Interviewer: The target is a cupin from Planctomycetota. Its site is a patch of beta strands and adjoining loops, and the binder is an antibody Fv.

Target sequence: MTISLVEFEPHATVEPHSHPHEQMGILLTGNLTFVIAGESHPVHAGGMWRIPGGVEHSAIAGSEAVQAIDIFHPVRADYQ

Starting Fv: VH: QITLKESGPTLVKPTQTLTLTCTFSGFSLSAPGLFISWIRQPPGKALEWLASINHNNIKVYNPSLKSRLTVTKDTSKNQVVLTMTNMDPVDTATYYCARLVRSPFDYWGQGTLVTVSS VL: DIQMTQSPSSLSTSVGDRVTITCRASQDIDDDLAWYQQKPGKAPKLLIYDADTLQSGVASRFSGSGSGTDFTFTISSLQPEDVATYFCQQAIDFNFTFGQGTKLEIK

In silico complex, binder last:
Amino acid sequence: MTISLVEFEPHATVEPHSHPHEQMGILLTGNLTFVIAGESHPVHAGGMWRIPGGVEHSAIAGSEAVQAIDIFHPVRADYQ
Amino acid sequence: QITLKESGPTLVKPTQTLTLTCTFSGFSLSAPGLFISWIRQPPGKALEWLASINHNNIKVYNPSLKSRLTVTKDTSKNQVVLTMTNMDPVDTATYYCARLVRSPFDYWGQGTLVTVSS
Amino acid sequence: DIQMTQSPSSLSTSVGDRVTITCRASQDIDDDLAWYQQKPGKAPKLLIYDADTLQSGVASRFSGSGSGTDFTFTISSLQPEDVATYFCQQAIDFNFTFGQGTKLEIK
């Protein structure tokens, strides 16, 4: 399991991508909208998400800087 | 001289698929935080956001209509295309394309009225 | 979905009068609110964003205020060209919703 702190500038985007790892997380500050398999999931501080492995996703930060914790299972060796 | 213009059919029969094209000029899709969006307005009713797309193919849809909507782009033609399936008379509306930069829709096309009727 | 409720639904007043329109969000949207003007047969025009920031090229008689759930749009002195429908719109998340509109007319 890999745990990392992620930060986004206001209105930053993460382009569509996928990876084999299951991804979960929690939003600490700001607002973030995930697009998972074409469905939008707005998340506010304290909100959580889960993305199954292999599912295409992207993200859009809102008007405030974002700070979040990402959790991957299994371990992402490329992060170590 | 930022412009957006909607084109496509003005009359559609129930159950048919609507295809609308937004042609824009005076800006690049690659600008940070920029989306081209589709918004509709039924006669005498509120505006309803439908879909947005950016240069990286982040596509966001209104959740209540997602199963009926597809948005695509052709960057070489400065075009964004909306497809809406299974049209019904309640879908009669003026359809706008608009530019979203960060949060507000700052430039709008003139709109095109689409009537769904037998 | 965040619901946006405007009041009043219509308003008829005189040139030179102060006009006040309110918009209420069903949940806290911070200051992520925009106001639009729409004249008959025309597309909406952005007037105000972030609740109180005037869009470039918009007349200074237009203003906005508020945060959280309650927002106010004001025309300090109504002009004949201000006859239109006015809409609020929330932008706190990427599921944009609009108020039903306020139709403004001159007596």
């Amino acid at each position: 399991m890999t745990i990392s702190l992620v930060e986004f500038e206001p209105h930053a985007t993460v382009e569509p991508h996928s990876h084999p790892h299951e991804q979960m997380g929690i939003l600490l500050t700001g607002n973030l909208t995930f697009v998972i398999a074409g469905e939008s999931h707005p998340v506010h501080a304290g909100g959580m998400w889960r993305i199954p492995g292999g599912v295409e996703h992207s993200a859009i930060a809102g008007s405030e800087a974002v700070q979040a914790i990402d959790i991957f299972h299994p371990v992402r060796a490329d992060y170590q | 001289q930022i412009t957006l213009k909607e084109s496509g059919p003005t009359l559609v029969k129930p159950t048919q698929t609507l295809t609308l094209t937004c042609t824009f000029s005076g800006f690049s899709l690659s600008a940070p935080g920029l989306f081209i969006s589709w918004i509709r307005q039924p006669p005498g009713k509120a505006l309803e956001w439908l879909a947005s797309i950016n240069h990286n193919n982040i596509k966001v849809y209104n959740p209540s209509l997602k199963s009926r909507l597809t948005v695509t782009k052709d960057t070489s033609k400065n075009q964004v295309v909306l497809t809406m399936t299974n049209m019904d008379p309640v879908d009669t509306a003026t359809y706008y394309c608009a530019r979203l930069v960060r949060s507000p829709f700052d430039y709008w096309g003139q709109g095109t009225l689409v009537t769904v009727s037998s | 979905d965040i619901q946006m409720t405007q009041s009043p639904s219509s308003l008829s007043t005189s040139v030179g009068d102060r006009v006040t329109i309110t918009c209420r969000a069903s949940q806290d949207i911070d200051d992520d609110l925009a106001w639009y003007q729409q004249k008959p047969g025309k597309a909406p025009k952005l007037l105000i964003y972030d609740a109180d920031t005037l869009q470039s090229g918009v007349a200074s008689r237009f203003s906005g205020s508020g945060s959280g759930t309650d927002f106010t749009f004001t025309i300090s002195s109504l002009q004949p060209e201000d006859v239109a429908t006015y809409f609020c719109q929330q932008a706190i998340d990427f599921n944009f919703t609009f108020g039903q509109g306020t139709k403004l007319e001159i007596k």

Designer: All structures and outcomes here are computed, and none is confirmed by experiment. Binder residues carry H: or L: for the heavy or light chain, numbered sequentially along each; target residues have no prefix. Each trial is compared with the reference, the best design so far.

Interviewer: Should H:Phe35Met go into affinity maturation?

Designer: No, it is predicted to undermine binding severely. H:Phe35, in CDR-H1, rests against Ile60, and with methionine the complex cannot be placed reliably. A flexible chain may be a poor substitute for a rigid ring here.

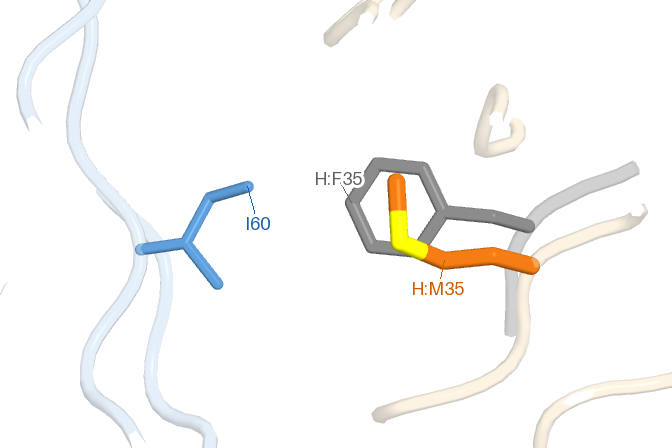
H:Phe35Met beside Ile60, with the old side chain gray, the new one orange and the target blue. These views use one predicted model apiece and draw its polar contacts as dashes; a bond that most other predictions lack is treated as absent in the text.

Interviewer: What is the net effect of H:Tyr61Phe?

Designer: No net effect is predicted, so the reference stays. Either ring at this CDR-H2 position only grazes Ser40, suggesting the hydroxyl matters little. H:Arg102 gains a backbone hydrogen bond to His11 without evident benefit.

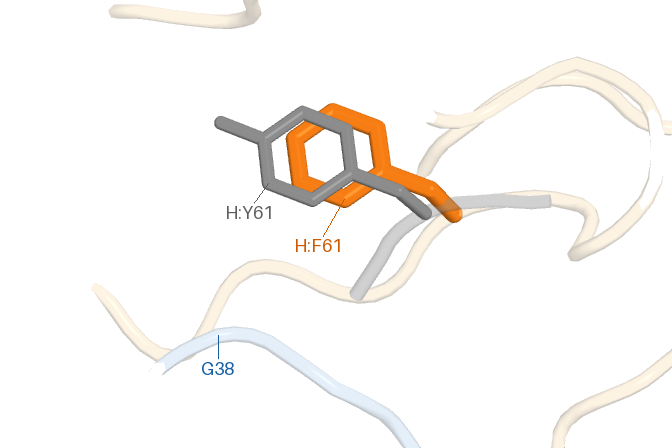
H:Tyr61Phe near Gly38.

Interviewer: Describe H:Asn57Tyr + L:Asp32Gly + L:Phe94Gly.

Designer: Decline, predicted to be steep. In the reference, H:Asn57 brushes Pro16, L:Asp32 hydrogen-bonds to Ser63, and L:Phe94 covers Thr33 and Ile60. The variant has no dependable pose. Glycine removes both light-chain side chains and may loosen their loops, but no single swap can be blamed.

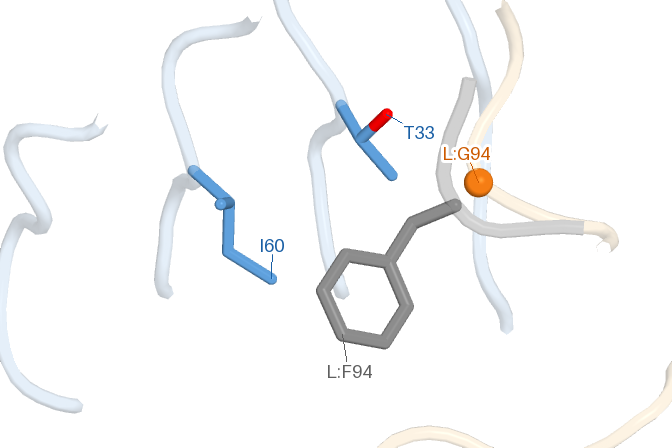
L:Phe94Gly laid onto the reference pose, with Thr33 and Ile60.

Interviewer: Does H:Phe35Tyr + H:Tyr61Met + L:Phe94Leu improve or worsen binding?

Designer: It worsens predicted binding. Both rings touching Ile60 change, one gaining a hydroxyl and one becoming a smaller aliphatic group, while methionine replaces the ring near Ser40. Disturbed packing is plausible, though the pose is too uncertain to show it.

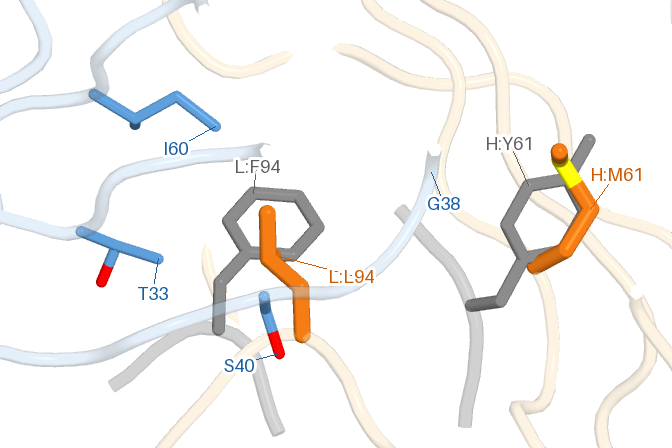
L:Phe94Leu and H:Tyr61Met with Thr33, Gly38, Ser40 and Ile60.

Interviewer: So if I introduce H:Ile58Leu, does binding go down?

Designer: No, it is predicted to rise, and this becomes the reference. Leucine keeps this CDR-H2 position's contacts with Thr13, Pro16, Ser58 and Ile60, and also reaches Val35. H:Val60 now meets Val35 too, and H:Tyr61 settles against Gly38 with a hydrogen bond between their backbones. Moving the side-chain branch seems to seat the loop better.

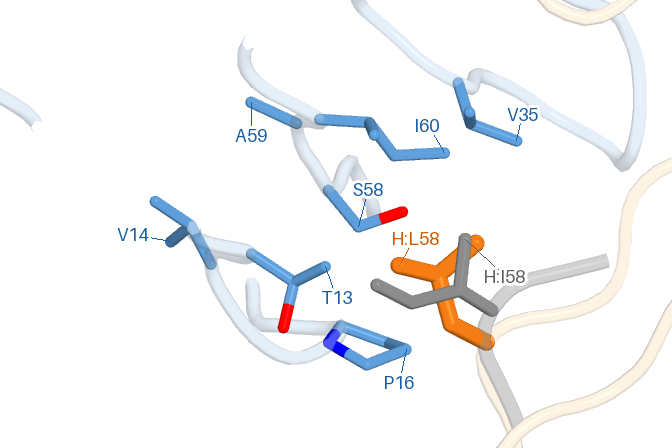
H:Ile58Leu among Thr13, Pro16, Val35, Ser58 and Ile60.

Interviewer: Is H:Val60Met + H:Ser103Asn + L:Ile92Thr worth carrying forward?

Designer: No, modelled binding suffers badly. H:Val60 sits against Val35 in the reference, whereas H:Ser103 only skims His11, and L:Ile92 skims Asn31 and His44. The longer methionine might crowd the strands, but there is no trustworthy pose to check.

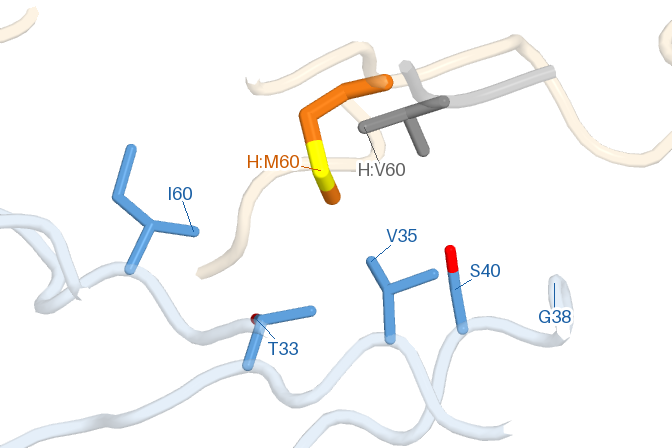
H:Val60Met with Thr33, Val35, Gly38, Ser40 and Ile60.

Interviewer: What is the net effect of H:Lys59Ile + H:Pro104His?

Designer: A predicted gain, so both join the reference. H:Lys59 lightly touches Val35 and Gly38, and isoleucine keeps only the Val35 touch. Neither residue at H:104 makes steady contact, so the benefit may be indirect. Hydrogen bonds appear from H:Asn56 to Glu15 and from L:Asp93 to His44. However, backbone hydrogen bonds linking H:Lys66 to Ala37 and L:Asp93 to Ser40 disappear, and L:Asp30 nears the like-charged Glu64.

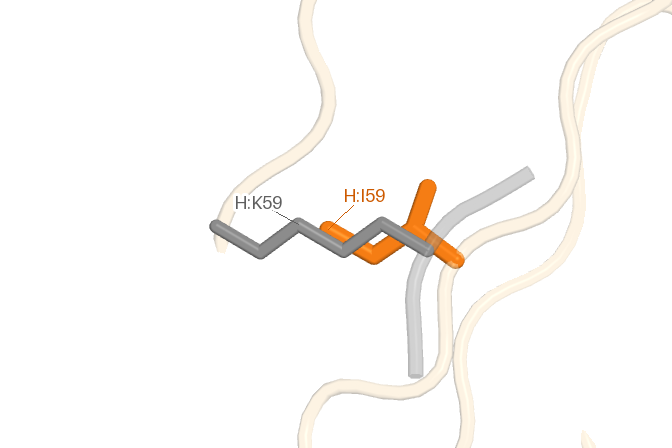
H:Lys59Ile, with no target residue close enough to draw.

Interviewer: What follows from H:Phe35Leu + H:Val60Met?

Designer: Decline, and the computed drop is large. In the current reference, H:Phe35 just reaches Thr13 and Ile60, and H:Val60 just reaches Val35, Ser40 and Ile60. The variant finds no convincing placement. Such light contacts explain little; these residues may also support the loops' shape.

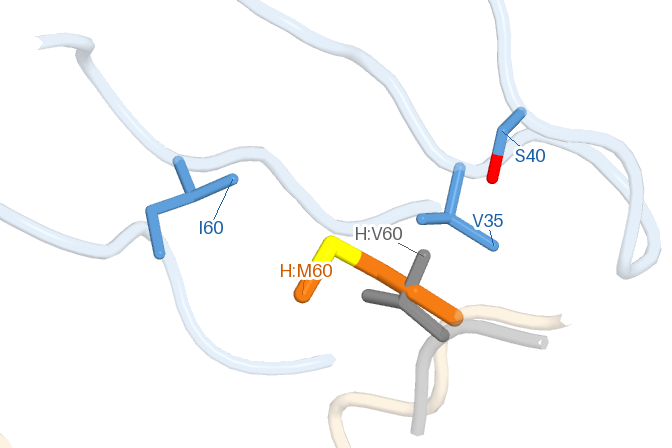
H:Val60Met near Val35, Ser40 and Ile60.

Interviewer: Does H:Pro32Asp help or hurt?

Designer: Neither; the prediction looks neutral, and the reference stays. Neither proline nor aspartate at this CDR-H1 position holds a steady contact with the target.

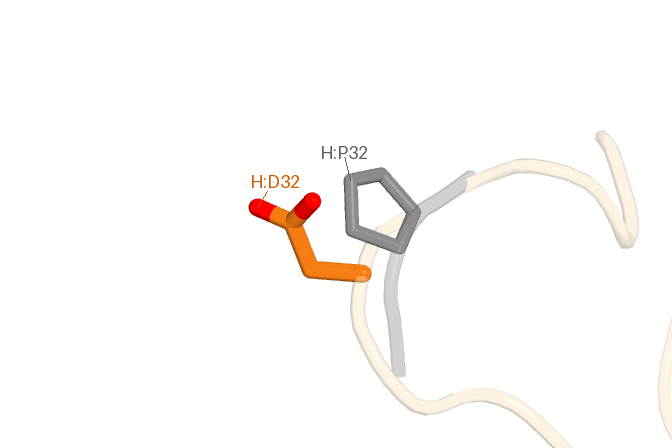
H:Pro32Asp, with no target residue within drawing range.

Interviewer: If I introduce H:Asn54Tyr + H:Arg102Ser + L:Asp30Lys, does binding drop?

Designer: Yes, it is predicted to drop sharply. Locally things look attractive: tyrosine firms up a faint Thr13 contact, serine still meets His11, and lysine turns a like-charge pairing with Glu64 into a salt bridge. But H:Asn56 loses its hydrogen bond to Glu15, and H:Leu58 leaves Ser58. Disturbing CDR-H2 may cost more than the new contacts bring.

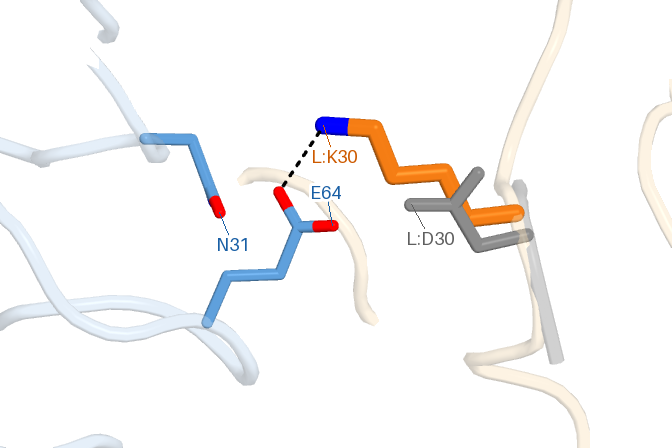
L:Asp30Lys with Asn31 and Glu64.

Interviewer: Should H:Pro32Asp + H:Gly33His + H:Val101Asp go into maturation?

Designer: Yes, it is predicted to boost binding and becomes the reference. None of the old residues has steady target contact. Now H:Asp32 lies against Thr13 and H:His33 brushes His11, while H:Asp101 in CDR-H3 still makes none. Since H:Pro32Asp alone looks neutral, the gain appears to need at least one companion swap.

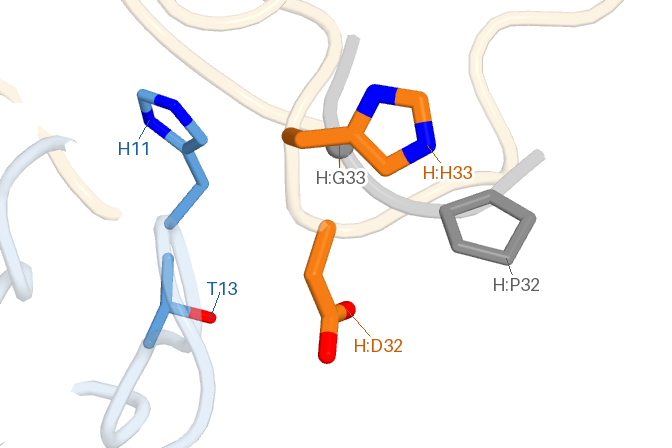
H:Pro32Asp and H:Gly33His with His11 and Thr13.

Interviewer: What does H:Tyr61Trp + L:Phe94Val do on balance?

Designer: It brings a large net loss in predicted binding. Tryptophan leans on Gly38, where tyrosine only grazes Ser40, and H:Phe35 closes on Ile60. Valine in CDR-L3 keeps the Ile60 contact but loses Thr33. It may be too short to span both, though the swaps aren't separated.

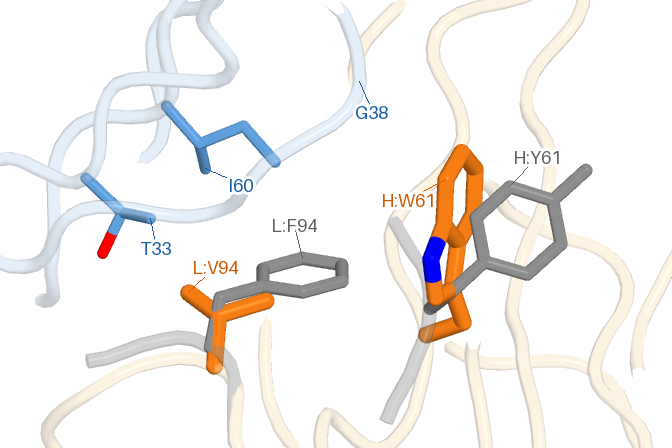
L:Phe94Val and H:Tyr61Trp with Thr33, Gly38 and Ile60.

Interviewer: A verdict on H:Val60Ile + H:Arg102Ala?

Designer: Decline, according to the prediction. Isoleucine adds Gly38 to valine's light contacts, and alanine, like arginine, meets His11. H:Leu58 gains Val35 and H:Tyr61 engages Gly38, but H:Lys66 leaves Gly38 and L:Asp93 loses its backbone hydrogen bond to Thr33. These mixed changes offer no clear cause.

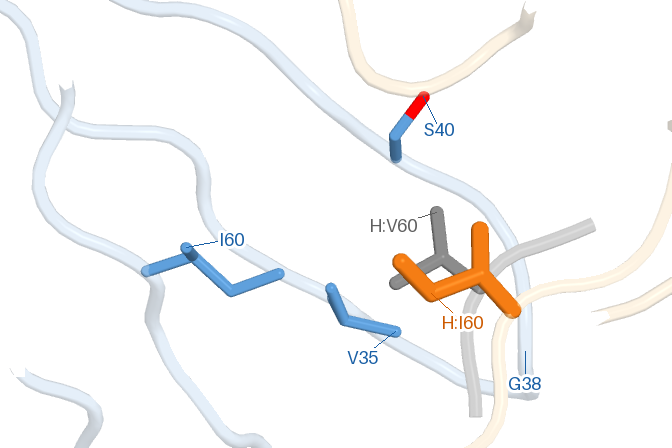
H:Val60Ile among Val35, Gly38, Ser40 and Ile60.

Interviewer: Does H:Asn56Trp + H:Ser103Thr + L:Ile92His improve or worsen binding?

Designer: It is expected to worsen it. Tryptophan spreads over Thr13, Val14, Glu15 and Pro16 but gives up asparagine's hydrogen bond to Glu15. Threonine still skims His11, and histidine skims His44 as well as Asn31. Elsewhere, H:Val60 presses on Val35, and H:Tyr61 replaces H:Lys66 against Gly38. Broader contact may not repay the lost polar pairing.

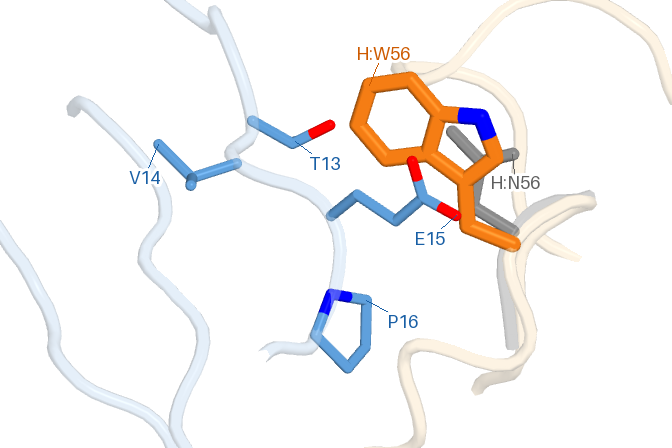
H:Asn56Trp with Thr13, Val14, Glu15 and Pro16.

Interviewer: With H:Asn54Tyr + H:Val60Met + L:Phe94Ser, does binding go down?

Designer: Yes, modelled binding falls a long way. Larger side chains replace H:Asn54, near Thr13, and H:Val60, near Val35, while small, polar serine replaces the ring over Thr33 and Ile60. Crowding and lost packing are both possible, but the pose is unresolved.

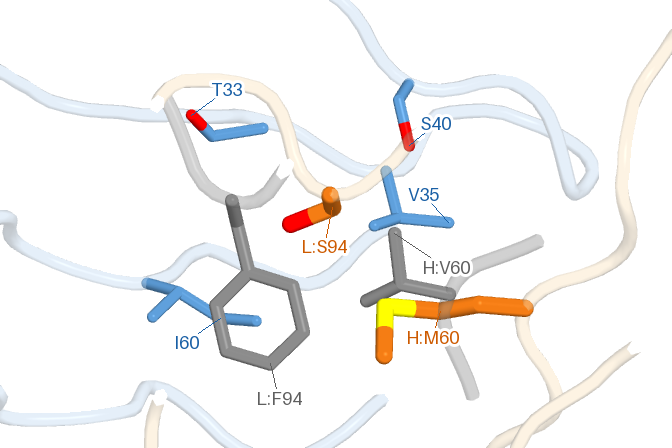
L:Phe94Ser and H:Val60Met with Thr33, Val35, Ser40 and Ile60.

Interviewer: Which design ranks best overall?

Designer: The one carrying H:Pro32Asp + H:Gly33His + H:Ile58Leu + H:Lys59Ile + H:Val101Asp + H:Pro104His. Its predicted binding is far better than the start's, with a confidently modelled interface.

Its sequence: VH: QITLKESGPTLVKPTQTLTLTCTFSGFSLSADHLFISWIRQPPGKALEWLASINHNNLIVYNPSLKSRLTVTKDTSKNQVVLTMTNMDPVDTATYYCARLDRSHFDYWGQGTLVTVSS VL: DIQMTQSPSSLSTSVGDRVTITCRASQDIDDDLAWYQQKPGKAPKLLIYDADTLQSGVASRFSGSGSGTDFTFTISSLQPEDVATYFCQQAIDFNFTFGQGTKLEIK

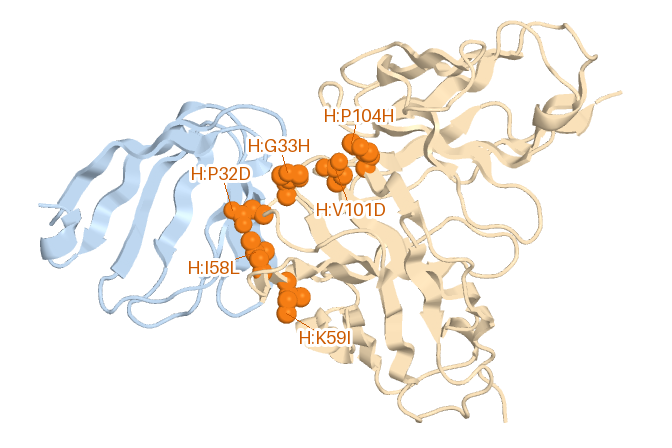
The whole final complex, with the target pale blue, the binder pale orange and side chains that differ from the start as orange spheres.

Interviewer: What does this target want from a binder?

Designer: The predictions favor well-fitted hydrophobic side chains around Ile60: leucine at H:58, also covering Thr13, Pro16 and Ser58, and phenylalanine at L:94, reaching Thr33. Around them they favor short polar side chains for hydrogen bonds: H:Asn56 to Glu15, L:Asp32 to Ser63, and L:Asp93 to Asn31 and His44. H:Asp32 against Thr13, H:Arg102 against His11, and the framework's H:Lys66 against Gly38 and Glu39 complete the interface.

They argue against replacing H:Phe35, shrinking L:Phe94 or enlarging H:Val60, though the last two lessons rest entirely on combined swaps. They also favor preserving the fit of CDR-H2 over adding a salt bridge or a larger ring at its expense.